The target is an endonuclease.

Target sequence: MPYTYMLRCADETFYTGWTTDLYKRLKVHNEGKGARYTRGRGPVKLVYWEIYSNRSDAQKREASLRRLKRQEKEDLVKSFQQTNCLQIP

Starting binder sequence: NQESEQYTRDKRAFLEQMAMHLIRLIMRARAAGDAAALRHHQEQLRLHLMRMRPFAQRVAAGVDVPAADAKAMKKQMEEQRKGGGQHQQQQ

The predicted pose of the binder on its target:
């Protein structure tokens, strides 16, 4: 089952992605081997995620999240997180 | 293989943290009376537990994780599915 997710980077920018293995993907990002965008912006924090039953829906949601304005992303994260983020390994 | 076992334990712990977060969101939505949010978070939790199911089955088979950890996870998942207590036998 794929995930759609957002990371908050050290420079406070957001990265949006999708993956079939969220744990493995997060390790790759924090080891400095992730997407080109995140490599120079670590450490990253997982601040939002959703689970889907298929890749097409996860990819569609990823595109939708990328189009959100900065404030809309902040609102989504605030509603999802309240005050805390998950610990990334 | 100790590295494989450590990776599996760490991944399971991460997946459990995700489940606990969804449970907290469910509790918040229920307390707020927000039916749409409650339905959404419940569906997210159901999908997440299905994701954990193949992991728990591999663990129970002893492929990647110690059997004691697999039993504990399986028991917790079974209790969530059953929902209610069962009459215990008189002793």

All structures and binding effects here are model predictions, and experiments might show something different.

## Variant 1: positions 17 and 51

With Q17->Y and R51->P in the binder, predicted affinity holds steady. In the first helix, Q17 only grazes the target, whereas tyrosine rests on target L86 and hydrogen-bonds to the backbone of C85 and Q87. In the second helix, proline gives up the arginine's contact with target Y3 and its hydrogen bond to the T20 backbone. Gain and loss may cancel. The starting design remains the parent sequence.

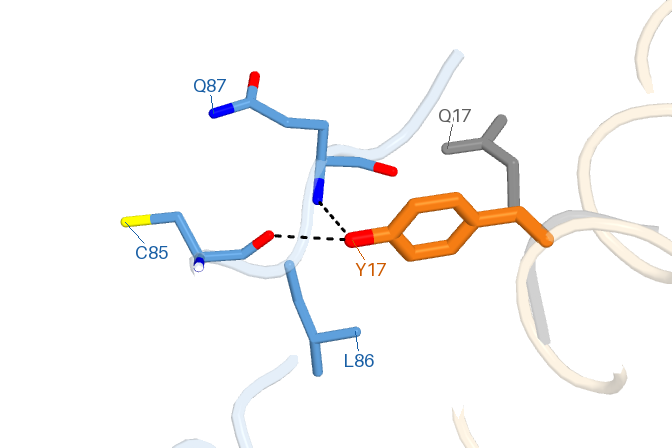
Q17->Y beside target C85, L86 and Q87, with the old side chain gray, the new one orange and target residues blue. Here and below, any dashes link polar atoms that lie close in one sampled model; a bond that most other predictions lack is treated as absent in the text.

## Variant 2: positions 17 and 25

Predicted affinity falls sharply with Q17->E and L25->Y. Glutamate, like glutamine, hardly reaches the target. The tyrosine keeps the leucine's contact with target F80 and adds a hydrogen bond to S79, but binder H21, a helical turn away, loses its bond to the F80 backbone. The larger ring may disturb the local fit, though the pair cannot be separated. Neither replacement is kept.

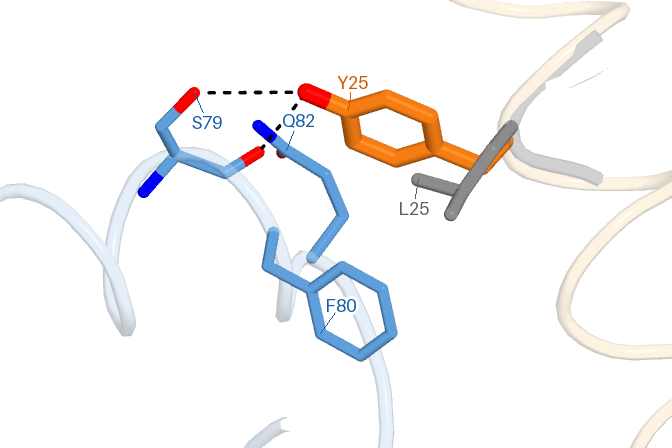
L25->Y with target S79, F80 and Q82.

## Variant 3: positions 22 and 51

The predicted effect of L22->F and R51->K is neutral. Phenylalanine lies against target W49, as leucine does. Lysine preserves the arginine's contacts with target Y3 and the T20 backbone, and also reaches M1 and I51. Both replacements retain the original chemical character, which may explain the tolerance. The parent sequence stays.

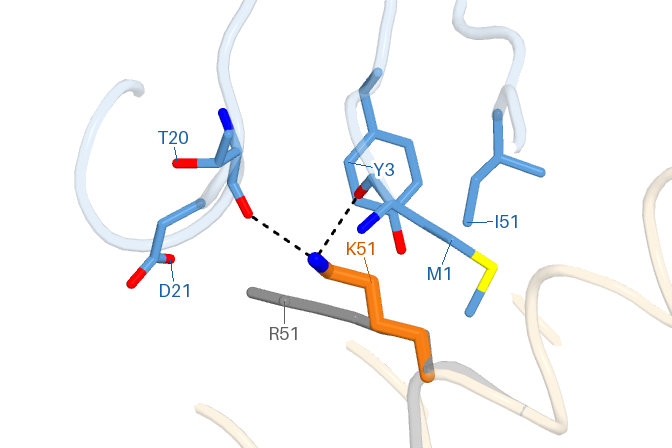
R51->K among target M1, Y3, T20, D21 and I51.

## Variant 4: positions 25 and 44

Combining L25->E with Q44->F has a strongly negative predicted effect. Glutamate leaves target F80 for a hydrogen bond with T83, and binder H21 likewise switches from the F80 backbone to that of T83. In the second helix, phenylalanine still touches target E50 and I51, but its ring cannot make the glutamine's hydrogen bond to the I51 backbone. Either loss could matter, and both replacements are dropped.

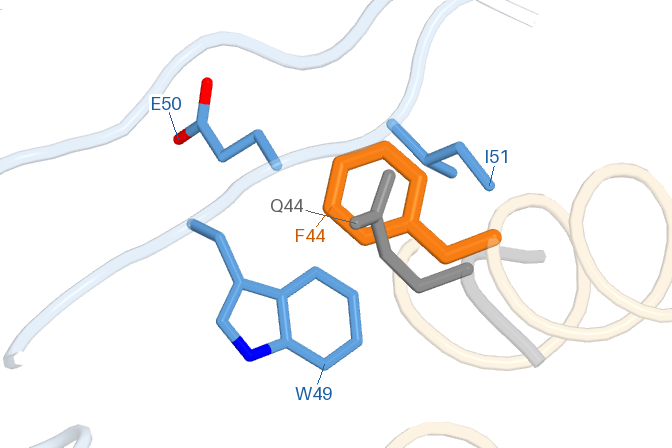
Q44->F next to target W49, E50 and I51.

## Variant 5: positions 7 and 11

Under Y7->F and K11->Y, predicted affinity falls. Both positions, early in the first helix, still touch target Y23. However, position 7 loses target K27, and the uncharged tyrosine cannot reproduce the salt bridge from binder K11 to target D21. Binder F14 and M18 also lose hydrophobic contacts, suggesting a looser fit along the helix. The parent sequence is retained.

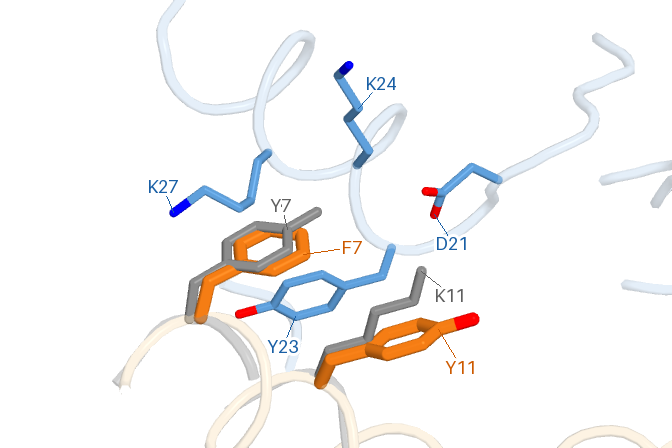
Y7->F and K11->Y near target D21, Y23, K24 and K27.

## Variant 6: positions 7 and 47

Y7->F together with L47->A lowers predicted affinity. Phenylalanine keeps the tyrosine's contacts with target Y23 and K27, and alanine keeps the leucine's with M1 and I51, although binder M50 parts from target M1. These contacts explain little. The missing hydroxyl, shared with variant 5, is one suspect, and the smaller hydrophobic surface of alanine is another. Neither replacement is adopted.

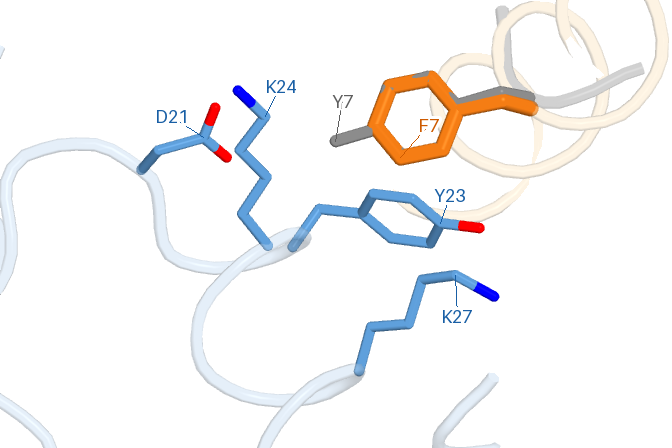
Y7->F with target D21, Y23, K24 and K27.

## Variant 7: positions 15 and 28

L15->M and R28->N leave predicted affinity about where it was. Methionine, like leucine, only brushes target Y3. Further along the first helix, asparagine trades the arginine's hydrogen bond to the target S79 backbone for one to Q82. One polar contact may stand in for the other, and the parent sequence is unchanged.

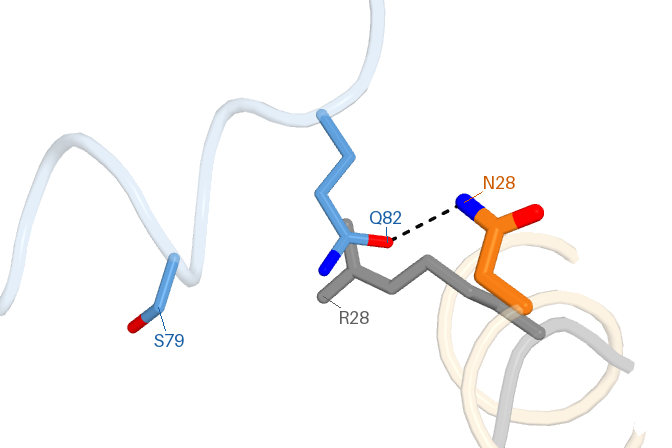
R28->N beside target S79 and Q82.

## Variant 8: positions 15 and 25

A large drop in predicted affinity follows L15->V and L25->D. Valine loses only a faint touch on target Y3. Aspartate loses the leucine's contact with target F80 and finds no lasting partner. A short, charged side chain is poorly suited to covering an aromatic ring, making L25->D the likelier cause, though both new residues also favor helices less than leucine does. The pair is discarded.

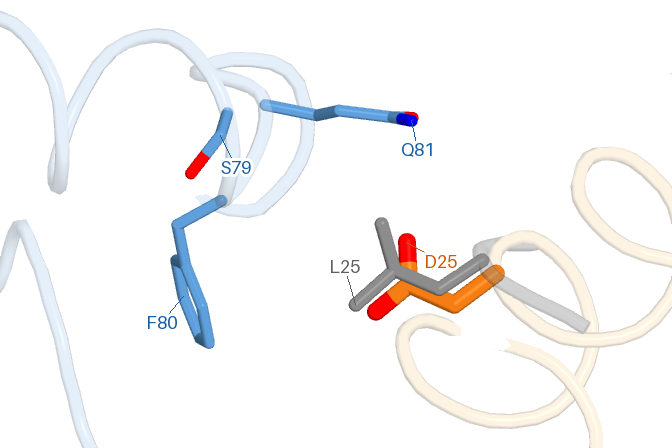
L25->D near target S79, F80 and Q81.

## Variant 9: position 47

For L47->R, the predicted effect is neutral. Arginine maintains the leucine's contacts with target M1 and I51 and adds a hydrogen bond to the I51 backbone, while the binder settles somewhat differently. Its long aliphatic stem probably substitutes for leucine, but the extra bond brings no evident benefit. The parent sequence keeps L47.

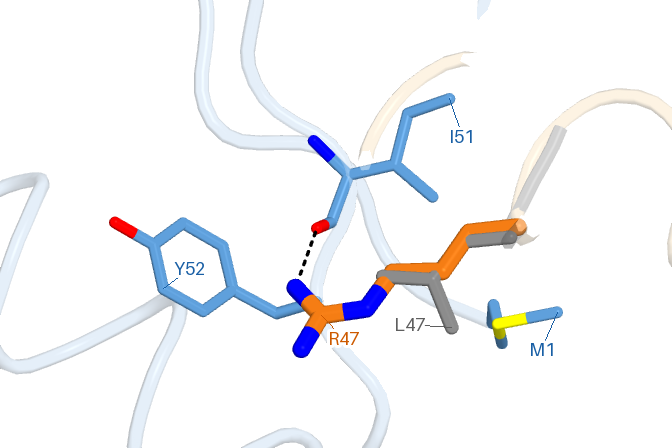
L47->R with target M1, I51 and Y52.

## Variant 10: positions 17 and 25

Predicted affinity falls steeply with Q17->S and L25->Y. Serine remains at the margin of the interface, near target N84 and L86. Tyrosine again touches target F80 and hydrogen-bonds to S79, but binder R28 loses its bond to the S79 backbone. As in variant 2, the ring's new bond coincides with a neighbor losing one, which suggests crowding. Neither replacement is carried forward.

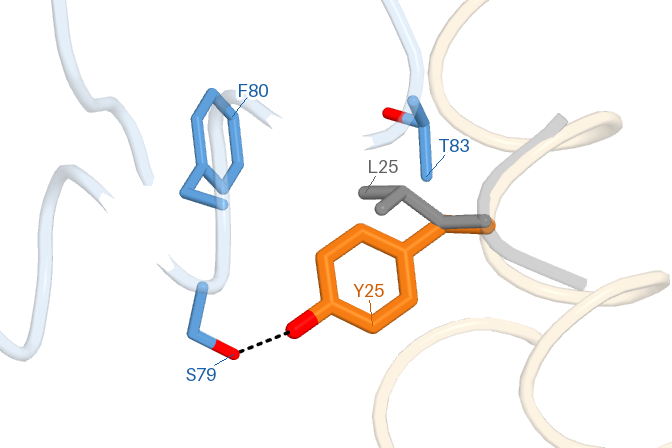
L25->Y beside target S79, F80 and T83.

## Variant 11: position 47

L47->M makes no appreciable difference to predicted affinity. Methionine meets target M1 and I51 just as leucine does. Together with the arginine result, this suggests that the site accepts various side chains with enough nonpolar length. The parent sequence stands.

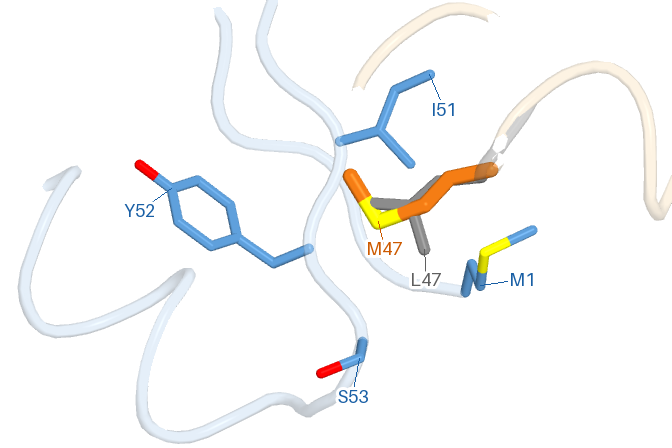
L47->M among target M1, I51, Y52 and S53.

## Variant 12: position 44

On its own, Q44->V has a strongly negative predicted effect. Glutamine lies along target E50 and I51 and hydrogen-bonds to the I51 backbone, whereas valine touches W49 instead. The binder repositions, and its Y7 and F14 lose target K27 and L46, respectively. Neither valine nor the phenylalanine of variant 4 can make that side-chain hydrogen bond, so it plausibly helps anchor the binder to this target strand. Q44 stays.

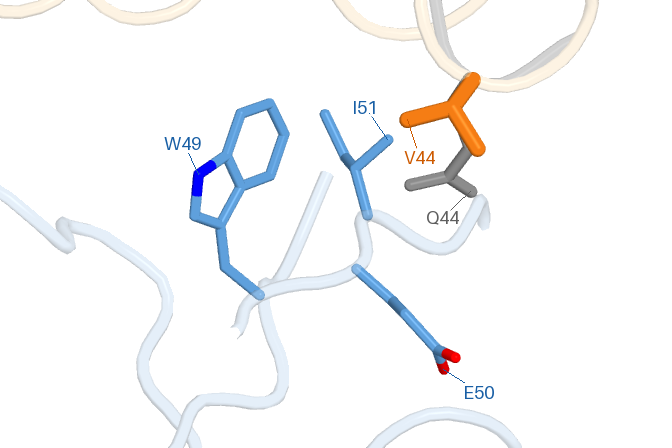
Q44->V next to target W49, E50 and I51.

## Variant 13: positions 76 and 80

With Q76->E and Q80->E, predicted affinity rises. Neither glutamine, in the binder's third helix, has a lasting target contact. Now the binder sits differently: its E76 rests against target W18, and its E80 hydrogen-bonds to target Y15 and forms a salt bridge with R25, despite approaching the similarly charged E62. Binder H48 and R51 also gain contacts. Drawing this helix into the interface probably helps, though neither replacement can be credited alone. This variant becomes the parent sequence.

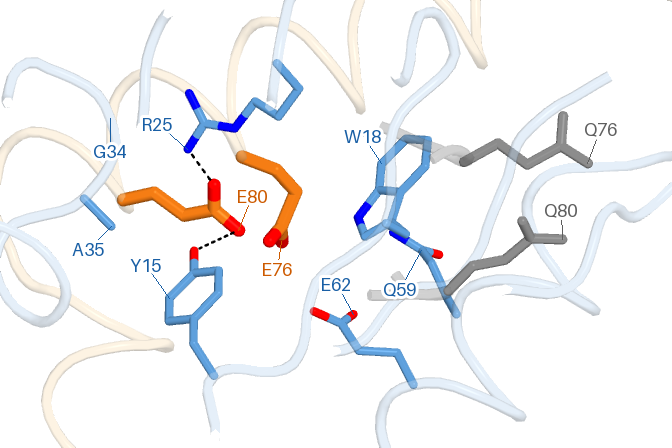
Q76->E and Q80->E near target Y15, W18, R25 and E62, with the old binder laid onto the new pose.

## Variant 14: position 86

Predicted affinity is essentially unchanged by Q86->H. In the binder's C-terminal loop, glutamine only skims target Y37, E62 and R66, and histidine makes no persistent contact. There seems to be little to lose here. The parent sequence remains variant 13.

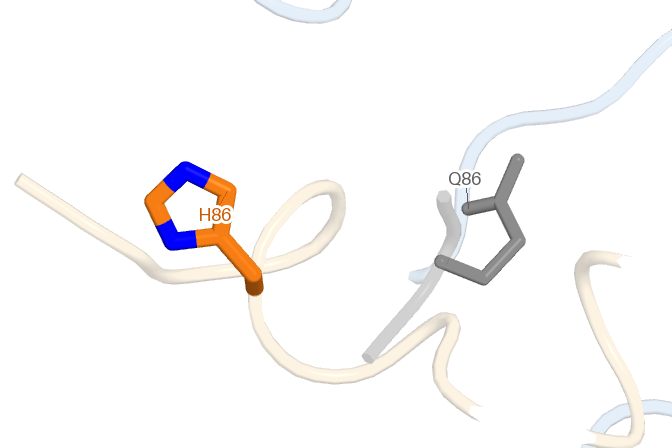
Q86->H, with the old binder laid onto the new pose and no target residue close enough to be drawn.

## Variant 15: position 50

The predicted effect of M50->E is positive. Glutamate, in the second helix, touches target M1 as methionine does. The binder adjusts its placement, so that its Y7 gains target K24 and its H21 gains W49, while its H48 lets go of Y3. The local contact does not explain the improvement, which may come from the overall reseating. M50->E joins Q76->E and Q80->E in the parent sequence.

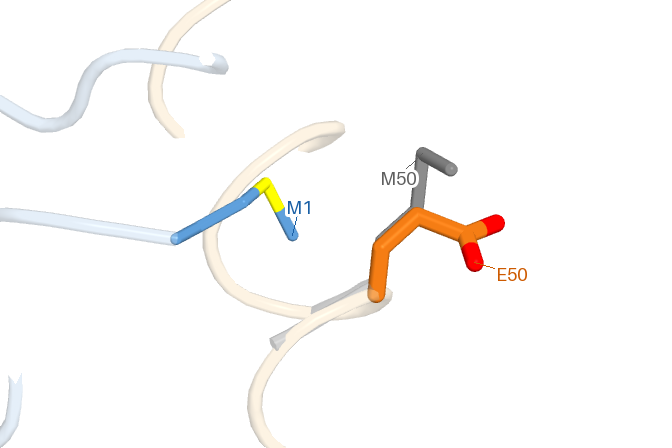
M50->E beside target M1.

## Variant 16: positions 11 and 25

K11->L with L25->F sends predicted affinity far below that of the parent sequence. Leucine keeps the contact with target Y23 but forfeits the lysine's salt bridge to D21. Phenylalanine still meets target F80, though it may be too bulky, as tyrosine seems to be. In the third helix, binder E76 loses a salt bridge it makes with target R25 in the parent sequence. The cost cannot be assigned to either replacement, and both are left out.

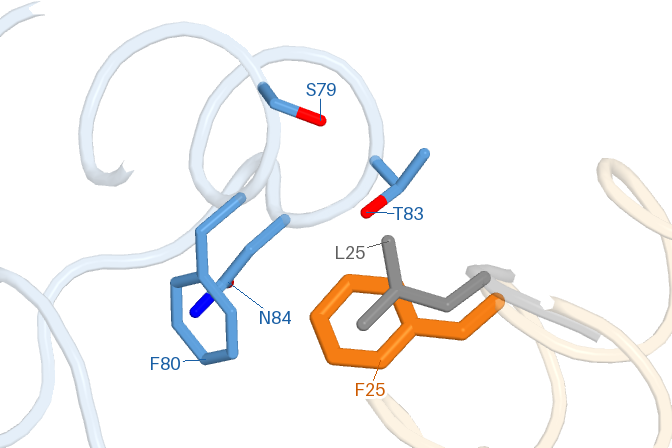
L25->F with target S79, F80, T83 and N84.

## Variant 17: position 14

Predicted affinity falls with F14->L. The phenylalanine, in the first helix, nestles among target L22, Y23, L26, L46 and I88, while leucine reaches only Y23 and I88. The smaller side chain apparently leaves this hydrophobic pocket underfilled, so F14 is retained.

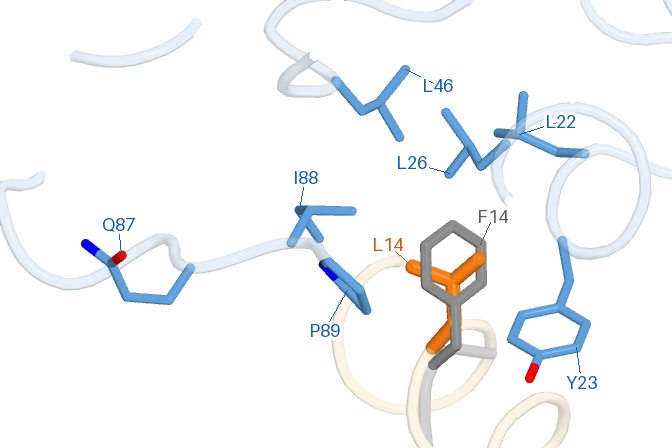
F14->L among target L22, Y23, L26, L46 and I88.

## The resulting design

The best design is variant 15, which carries M50->E, Q76->E and Q80->E. Its predicted affinity is far above that of the starting binder, and its interface is modelled with confidence.

Final binder sequence: NQESEQYTRDKRAFLEQMAMHLIRLIMRARAAGDAAALRHHQEQLRLHLERMRPFAQRVAAGVDVPAADAKAMKKEMEEERKGGGQHQQQQ

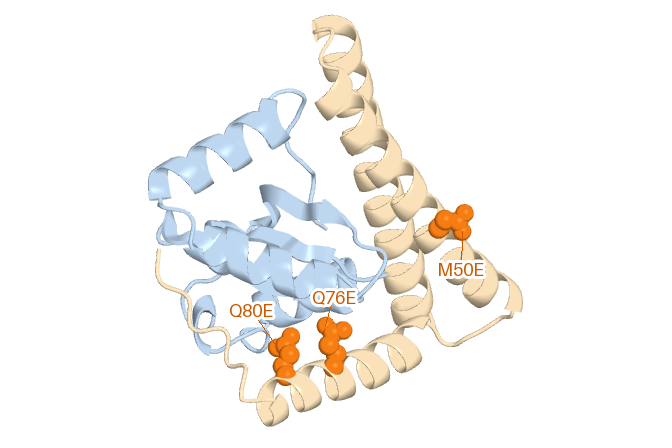
The whole final complex, with the target pale blue, the binder pale orange and the side chains that differ from the start as orange spheres.

## What the predictions favor

Along the first helix, the predictions favor a large aromatic residue at binder position 14, filling the pocket around target L22, L26 and L46, and leucine at 25 against target F80. Every variant with an aromatic or acidic residue at 25 has much lower predicted affinity, although each includes another replacement. With the same caveat, binder Y7 near target Y23 and binder K11 opposite target D21 are worth keeping. Binder M18 and H21 also contribute contacts, but are never varied.

In the second helix, the predictions favor glutamine at 44, bonded to the target I51 backbone, and glutamate over methionine at 50. Position 47 accepts leucine, methionine or arginine. In the third helix, they favor the glutamate pair at 76 and 80. In the final model both form salt bridges with target R25, and E76 also hydrogen-bonds to target T19 and T20.

The changes to avoid are shrinking binder F14, putting a ring or a negative charge at 25, and making 44 nonpolar. An added hydrogen bond is not enough to raise predicted affinity, particularly when a neighboring one is lost.